# Designing a minibinder against an HTH LytTR-type domain

The target is an HTH LytTR-type domain-containing protein from Emticicia, and the sequence used here may be just one domain of it. The site is an exposed strand edge, together with the neighbouring sheet surface and loops. Everything said here about structures and binding comes from computational prediction, not measurement.

Target sequence: MQLKNTQQICHLEGSINYTIVHFNTGRKEVLAYTLKKCEALLDESDSGHFIRIHKSFLVNKSSIKEIKPRPLNKVVLYSGIELPLARRRNKFNLEDPNNLLHTEK

Starting binder, 65 residues: EEPPVTIIIEEDKEKGEVTITLEVENKEKLKDKVYKILDDLPKKFKGFNKKQFIEEVEKVKKELQ

Folding the sequences together gives this model.
């Protein structure tokens, strides 16, 4: 088993040498993995369910309530949390409502 | 496959208390890494009772000594 309880993950926040996993319950787990490593593990176990919106944030698509486009560049979660959306991610049109709003629940 | 360090943070909202549980495969080898992570956490978590959170961090750091 790689990462545990991945369906309950709301979003992940990366730091230099660790990643904070934010669960839907408010529980947090700090893993000594980079966000890049966590992203690779989740691509294997939960392909297509997580999206990298920023160098520091990987988000469960099911947690996304709304995308605020330019100039705000925010991803709003159902919890009310707002996360920054990197300008570089616009090149893929990841902010395209069809791509993000097609998140399975 | 498993991360070498996992820090589990849970909040009891009724009491306003935070519990920190540490899972480390090799405490002696990873002590410095764990200390650095633990020292950084209060800067990241602002929605908790900060005083109690720092006390819990210090408790866990003592357990590593």
């Amino acid at each position: 088993m790689q990462l545990k309880n991945t369906q309950q993950i709301c979003h992940l926040e990366g730091s230099i040498n660790y990643t904070i996993v934010h669960f839907n319950t408010g529980r947090k787990e700090v893993l000594a993995y980079t966000l890049k490593k966590c992203e690779a593990l989740l691509d294997e176990s939960d392909s297509g369910h997580f999206i990298r919106i920023h160098k520091s944030f990987l988000v469960n698509k099911s947690s996304i309530k709304e995308i605020k486009p330019r100039p705000l560049n925010k991803v709003v979660l159902y919890s009310g949390i707002e996360l920054p959306l990197a300008r570089r991610r616009n090149k893929f049109n990841l902010e395209d409502p069809n791509n993000l709003l097609h998140t399975e629940k | 496959e498993e991360p070498p360090v996992t820090i589990i943070i849970e909040e009891d909202k009724e009491k306003g208390e935070v519990t920190i549980t540490l899972e480390v495969e090799n405490k002696e080898k990873l002590k410095d890494k764990v200390y650095k992570i633990l020292d950084d956490l209060p800067k990241k978590f602002k929605g908790f009772n900060k005083k109690q959170f720092i006390e819990e961090v210090e408790k866990v750091k003592k357990e590593l000594q």

The binder's first strand pairs with the target's sheet, with Val5, Ile7 and Ile9 hydrogen-bonding backbone to backbone with target Ala32, Val30 and Lys28. Its first helix and the following loop lie over target Tyr18, Ile20, Lys28 and Val30. Each step makes changes to the binder and compares the result with the baseline, the best design so far.

## Step 1: Pro42Ala

Pro42Ala is predicted to be strongly deleterious. Neither residue at this first-helix position holds a steady target contact, yet binder Val5 loses its backbone pairing and packing with target Ala32, and new salt bridges elsewhere do not compensate. Proline restricts the backbone, so it may shape the helix in a way that positions the interface.

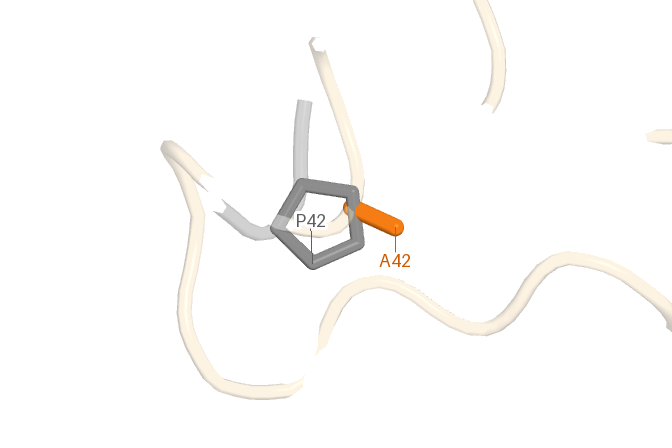
Pro42Ala, with no target residue near enough to draw; close-ups show old side chains in gray, new ones in orange and target residues in blue. Only one of the repeated predictions is pictured each time, with dashes for its possible hydrogen bonds; only those that persist from model to model count as bonds in the text.

## Step 2: Glu1Gln, Lys43Arg and Phe45Asp

Together, Glu1Gln, Lys43Arg and Phe45Asp rank far worse, and no reliable pose emerges. In the baseline, Glu1 contacts target Met1 and Tyr33, Lys43 has no steady partner, and Phe45 rests against target Ile20 and Lys28. A short, charged aspartate is a poor substitute for that ring, though the changes cannot be judged separately here.

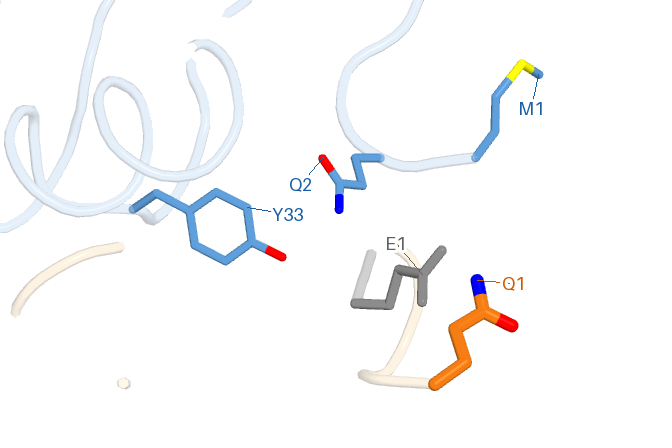
Glu1Gln overlaid on the baseline pose, near target Met1, Gln2 and Tyr33.

## Step 3: Lys59Arg

Lys59Arg is predicted to diminish binding sharply. This second-helix position makes no lasting target contact with either side chain, and the charge is unchanged. Binder Val5 again loses its hold on target Ala32, but the contacts do not reveal why.

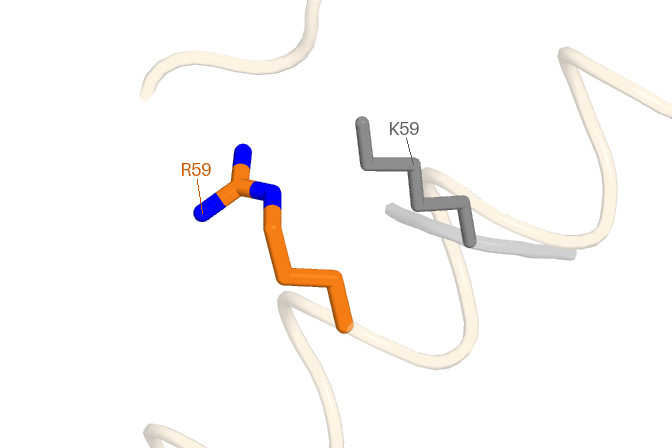
Lys59Arg, with the old binder overlaid on the new pose and no target residue in range.

## Step 4: Lys33Leu

With Lys33Leu, the design ranks worse. The first-helix lysine only grazes target Asn17 and Ala32, whereas leucine packs against target Tyr18. Meanwhile, binder Val5, Leu41 and Phe48 lose their packing on target Ala32, Val30 and Lys28, respectively. The new hydrophobic contact may come at the cost of the fit elsewhere.

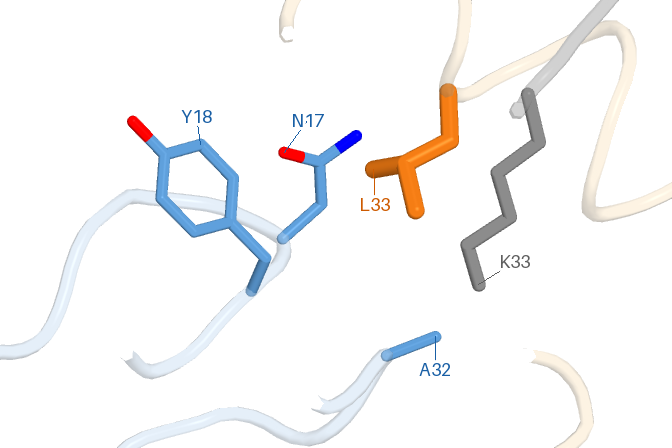
Lys33Leu beside target Asn17, Tyr18 and Ala32.

## Step 5: Glu63Gln

Glu63Gln is predicted to be neutral. Neither side chain engages the target from the second helix, so the negative charge here appears dispensable. The baseline stays as it is.

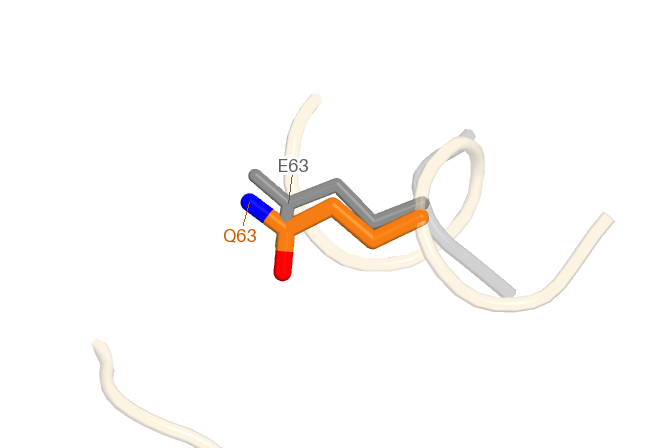
Glu63Gln, with no target residue close enough to show.

## Step 6: Glu1Leu, Pro4Met and Lys44Pro

Glu1Leu, Pro4Met and Lys44Pro are predicted to be highly deleterious as a set, and the complex cannot be modelled with confidence. The original residues contact target Met1 and Tyr33 (Glu1), Ala32 (Pro4) and Ile20 (Lys44). Proline lacks a backbone NH and could distort the end of the first helix, but the other changes may share the blame.

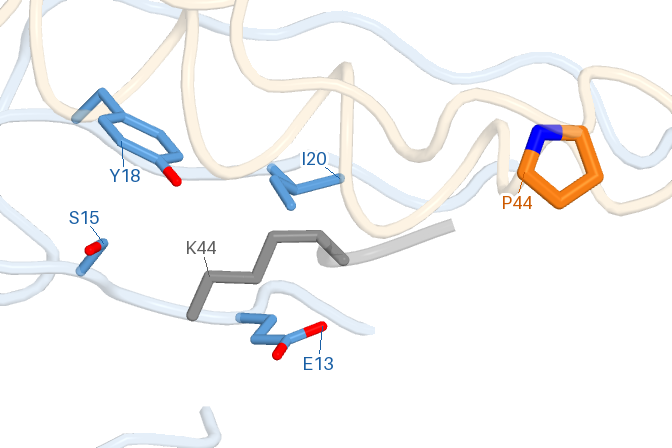
Lys44Pro placed on the baseline pose, near target Glu13, Ser15, Tyr18 and Ile20.

## Step 7: Leu41Met

Leu41Met alone ranks far worse. Leucine reaches from the first helix to target Val30, while the methionine variant has no dependable pose. Both are hydrophobic, which suggests that leucine's compact, branched shape matters.

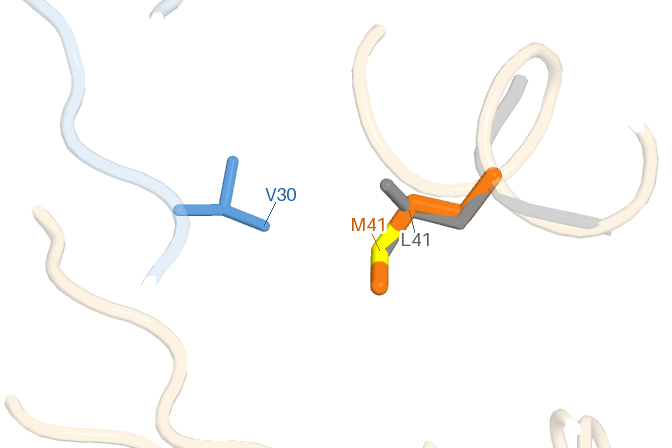
Leu41Met next to target Val30.

## Step 8: Glu1Gln, Glu2Gly and Leu30Tyr

The combination of Glu1Gln, Glu2Gly and Leu30Tyr is predicted to boost binding, and it becomes the baseline. Gln1 only brushes target Met1 and Tyr33, which Glu1 contacted more firmly. Gly2 keeps the backbone hydrogen bond to target Tyr33, which needs no side chain. Binder position 30, in the first helix, has no steady target contact before or after.

These contacts do not explain the gain. Less negative charge at the N-terminus or better packing within the binder could contribute, but no change can be credited alone.

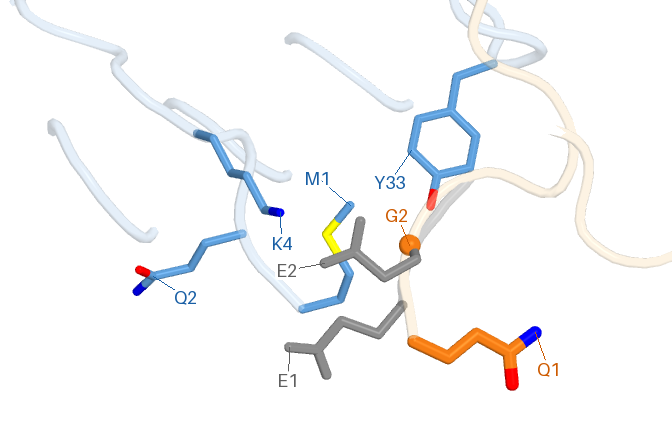
Glu1Gln and Glu2Gly near target Met1, Gln2, Lys4 and Tyr33.

## Step 9: Pro4Met, Thr6Tyr and Lys33Glu

The design carrying Pro4Met, Thr6Tyr and Lys33Glu ranks worse. In the strand, Tyr6 retains threonine's packing on target Leu31 and adds packing and a hydrogen bond with target Glu29. However, Met4 gives up proline's contact with target Ala32, Glu33 hardly reaches that residue, and Gly2 loses its bond to target Tyr33. A loosened N-terminal loop may outweigh the gains along the strand.

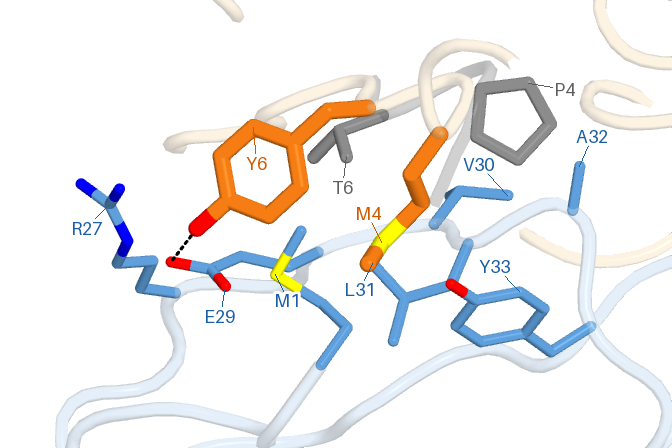
Thr6Tyr and Pro4Met along target Glu29, Val30, Leu31, Ala32 and Tyr33.

## Step 10: Val57Ile

Val57Ile is predicted to be beneficial and is carried into the baseline. Neither residue makes steady contact with the target from the second helix. Isoleucine's extra carbon may fill the binder's core better, an inference the interface contacts cannot confirm.

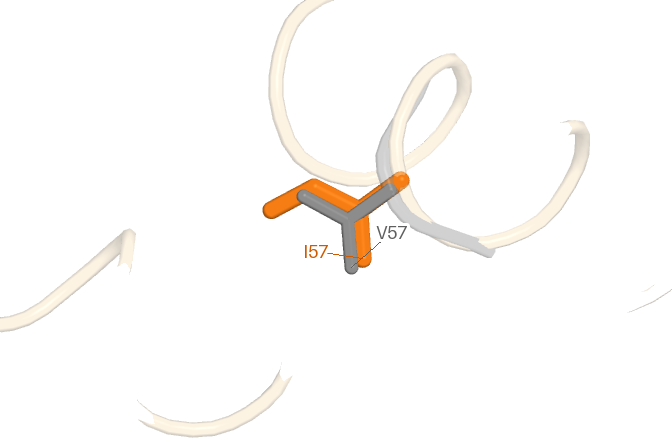
Val57Ile, with no target residue within drawing range.

## Step 11: Gly2Asp, Pro4Lys and Lys33Arg

Gly2Asp, Pro4Lys and Lys33Arg together are predicted to diminish binding. Asp2 gains packing on target Tyr33 and a salt bridge to target Lys37. Arg33 keeps the packing that Lys33 now has on target Ala32 and hydrogen-bonds to the backbone there and at target Asn17. But Lys4 loses proline's contact with Ala32, binder Val5 loses its backbone pairing, and binder Pro3 leaves target Leu31. The added polar contacts seem not to repay a frayed strand.

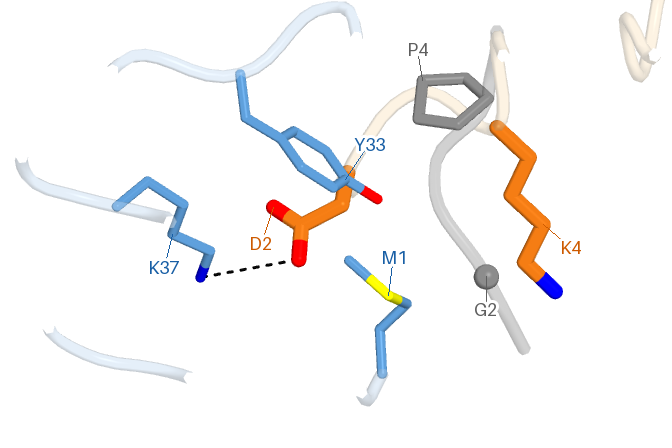
Gly2Asp and Pro4Lys near target Met1, Tyr33 and Lys37, with the old binder overlaid on the new pose.

## Step 12: Ile7Val, Glu10Asp and Lys44Thr

Ile7Val, Glu10Asp and Lys44Thr leave the ranking about the same, so they are not adopted. Valine, β-branched like isoleucine, preserves the backbone pairing with target Val30. Asp10 still packs on target Arg27 but loses the salt bridge. Thr44 gives up the baseline lysine's salt bridge to target Glu13 and most of its contact with Ile20. New packing on target Glu29 and Val30 may offset these losses.

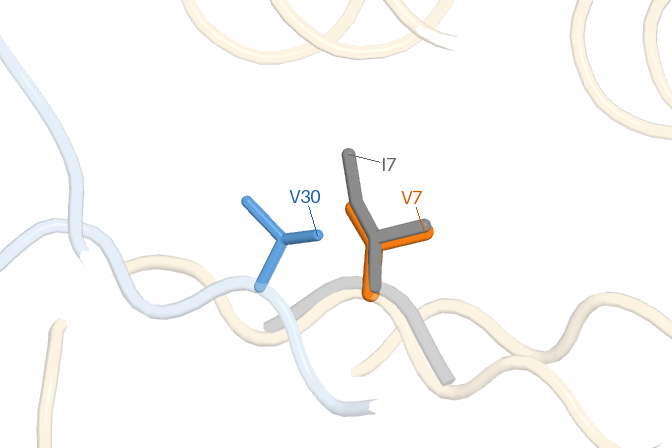
Ile7Val beside target Val30.

## Step 13: Gln1Glu, Glu10Met and Phe45Arg

A large loss in predicted binding follows Gln1Glu, Glu10Met and Phe45Arg, with no trustworthy pose. Gln1 has only a marginal contact with target Met1 to lose. Methionine cannot reproduce Glu10's salt bridge to target Arg27, and arginine would put a positive charge where Phe45 meets target Ile20 and Lys28. Either or both could contribute.

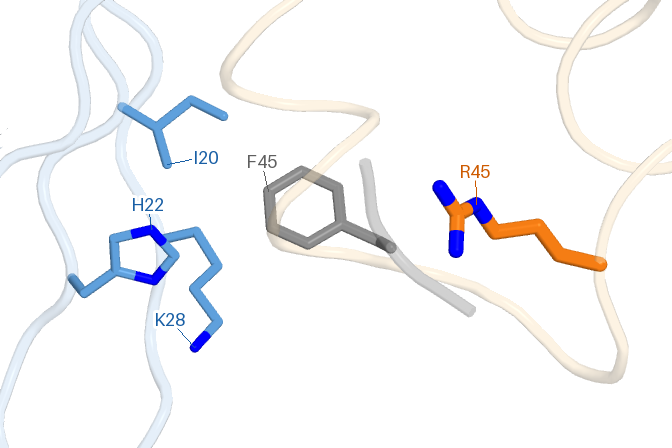
Phe45Arg superimposed on the baseline pose, near target Ile20, His22 and Lys28.

## Step 14: Ile9Leu, Lys36Arg and Asp40Gly

Ile9Leu, Lys36Arg and Asp40Gly rank far below the baseline. Leu9 maintains the backbone pairing and packing with target Lys28, while Arg36 loses a faint contact with target Asn17. The clearest loss is Asp40's hydrogen bond and packing with target Tyr18. Glycine also tends to destabilize helices, making it a plausible but unproven cause.

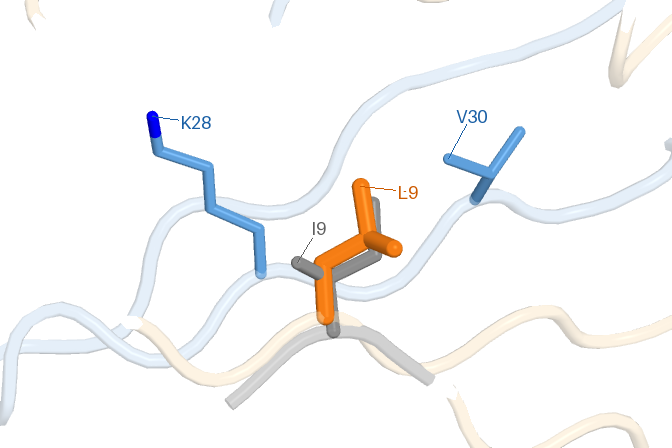
Ile9Leu beside target Lys28 and Val30.

## Step 15: Leu41Lys

Leu41Lys is predicted to be severely deleterious, and the binder's placement becomes uncertain. Leu41 only lightly touches target Val30 in this baseline, yet neither methionine nor lysine replaces it successfully. Its branched, nonpolar side chain may help seat the helix against the binder's own sheet as well as the target.

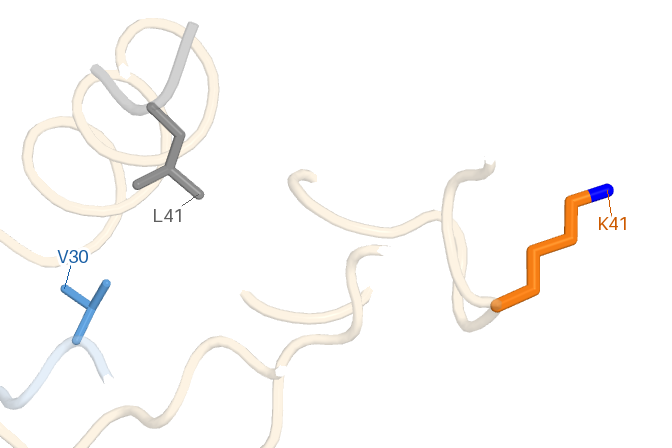
Leu41Lys laid over the baseline pose, next to target Val30.

## Step 16: Glu10Gln, Lys33His and Ile37Leu

With Glu10Gln, Lys33His and Ile37Leu, the design ranks worse. Gln10 packs on target Arg27 but cannot form a salt bridge, and His33 only skims target Ala32, against which lysine packs. Leu37 preserves isoleucine's contact with target Tyr18. Since step 12 loses the same salt bridge with no net penalty, that loss may not be the whole explanation.

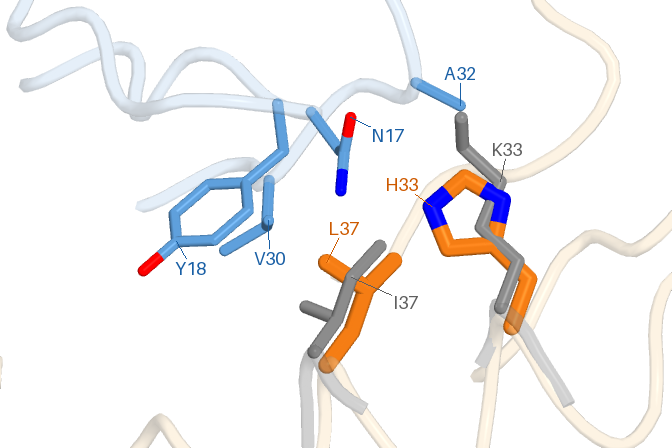
Ile37Leu and Lys33His near target Asn17, Tyr18, Val30 and Ala32.

## Step 17: Ile7Phe, Ile8Trp and Lys33Phe

Ile7Phe, Ile8Trp and Lys33Phe are predicted to diminish binding greatly. Phe7 keeps the backbone pairing and adds packing on target Val30. Trp8 packs on target Arg27 and Glu29, which Ile8 scarcely reaches, and hydrogen-bonds to Glu29. Phe33 extends its packing to target Asn17, while binder Pro3 loses target Leu31. The added contacts do not explain the decline, but the bulky rings may strain the binder's fold.

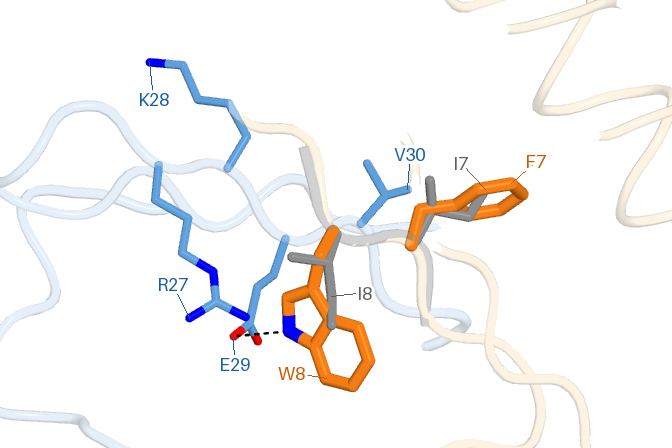
Ile7Phe and Ile8Trp along target Arg27, Lys28, Glu29 and Val30.

## Step 18: Phe45Ala

On its own, Phe45Ala is predicted to be deleterious. Alanine cannot reach target Ile20 or Lys28, and binder Ile9's packing on Lys28 and Lys44's salt bridge to target Glu13 also disappear. Binder Leu41 and Phe48 gain packing without making up the difference. The ring apparently covers a nonpolar patch formed by Ile20 and the aliphatic part of Lys28, consistent with the poor showing of the aspartate and arginine variants.

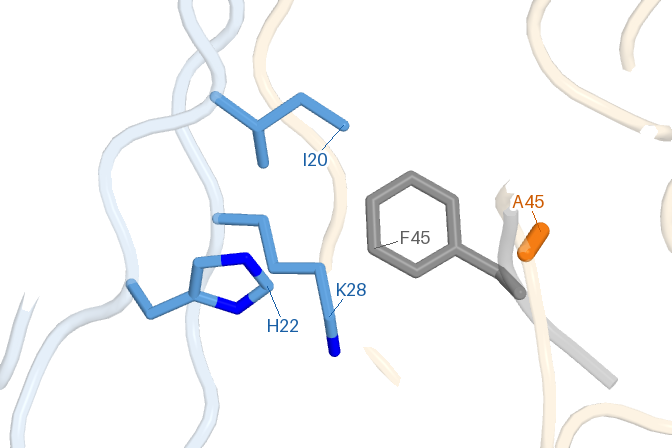
Phe45Ala near target Ile20, His22 and Lys28.

## The resulting design

The best design comes from step 10 and carries Glu1Gln, Glu2Gly, Leu30Tyr and Val57Ile. It ranks better than the start, and its interface is predicted with confidence.

Final sequence: QGPPVTIIIEEDKEKGEVTITLEVENKEKYKDKVYKILDDLPKKFKGFNKKQFIEEIEKVKKELQ

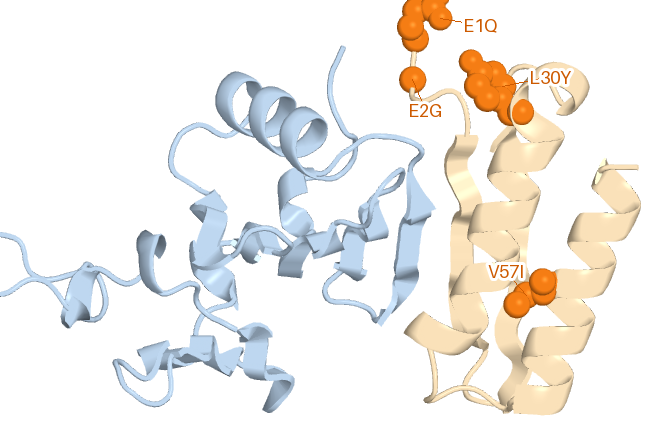
The whole final complex, with the target in pale blue, the binder in pale orange and side chains that differ from the start as orange spheres.

## What the target wants from a binder

The predictions favor an intact strand pairing, with β-branched binder residues at 5, 7 and 9 running along target Ala32, Val30 and Lys28. Binder Pro3, Pro4 and Thr6 add packing around target Leu31, Ala32 and Tyr33. Binder Glu10 and Lys44 complement target Arg27 and Glu13, although their salt bridges appear expendable in at least one combination.

From the first helix and its following loop, the models favor a large nonpolar ring at 45 over target Ile20 and Lys28, leucine at 41 near target Val30, and lysine at 33 beside target Ala32. Target Tyr18 is met by an aliphatic side chain at binder position 37 and a hydrogen-bonding aspartate at 40. Away from direct contact, Pro42, Ile57 and Lys59 are preferred to the alternatives tried.

The predictions argue against replacing Leu41, Pro42 or Lys33, or shrinking Phe45. With less certainty, because these changes come in groups, they also disfavor charge at 45, loss of Pro4, new glycine or proline in the first helix, and bulky aromatics in the pairing strand.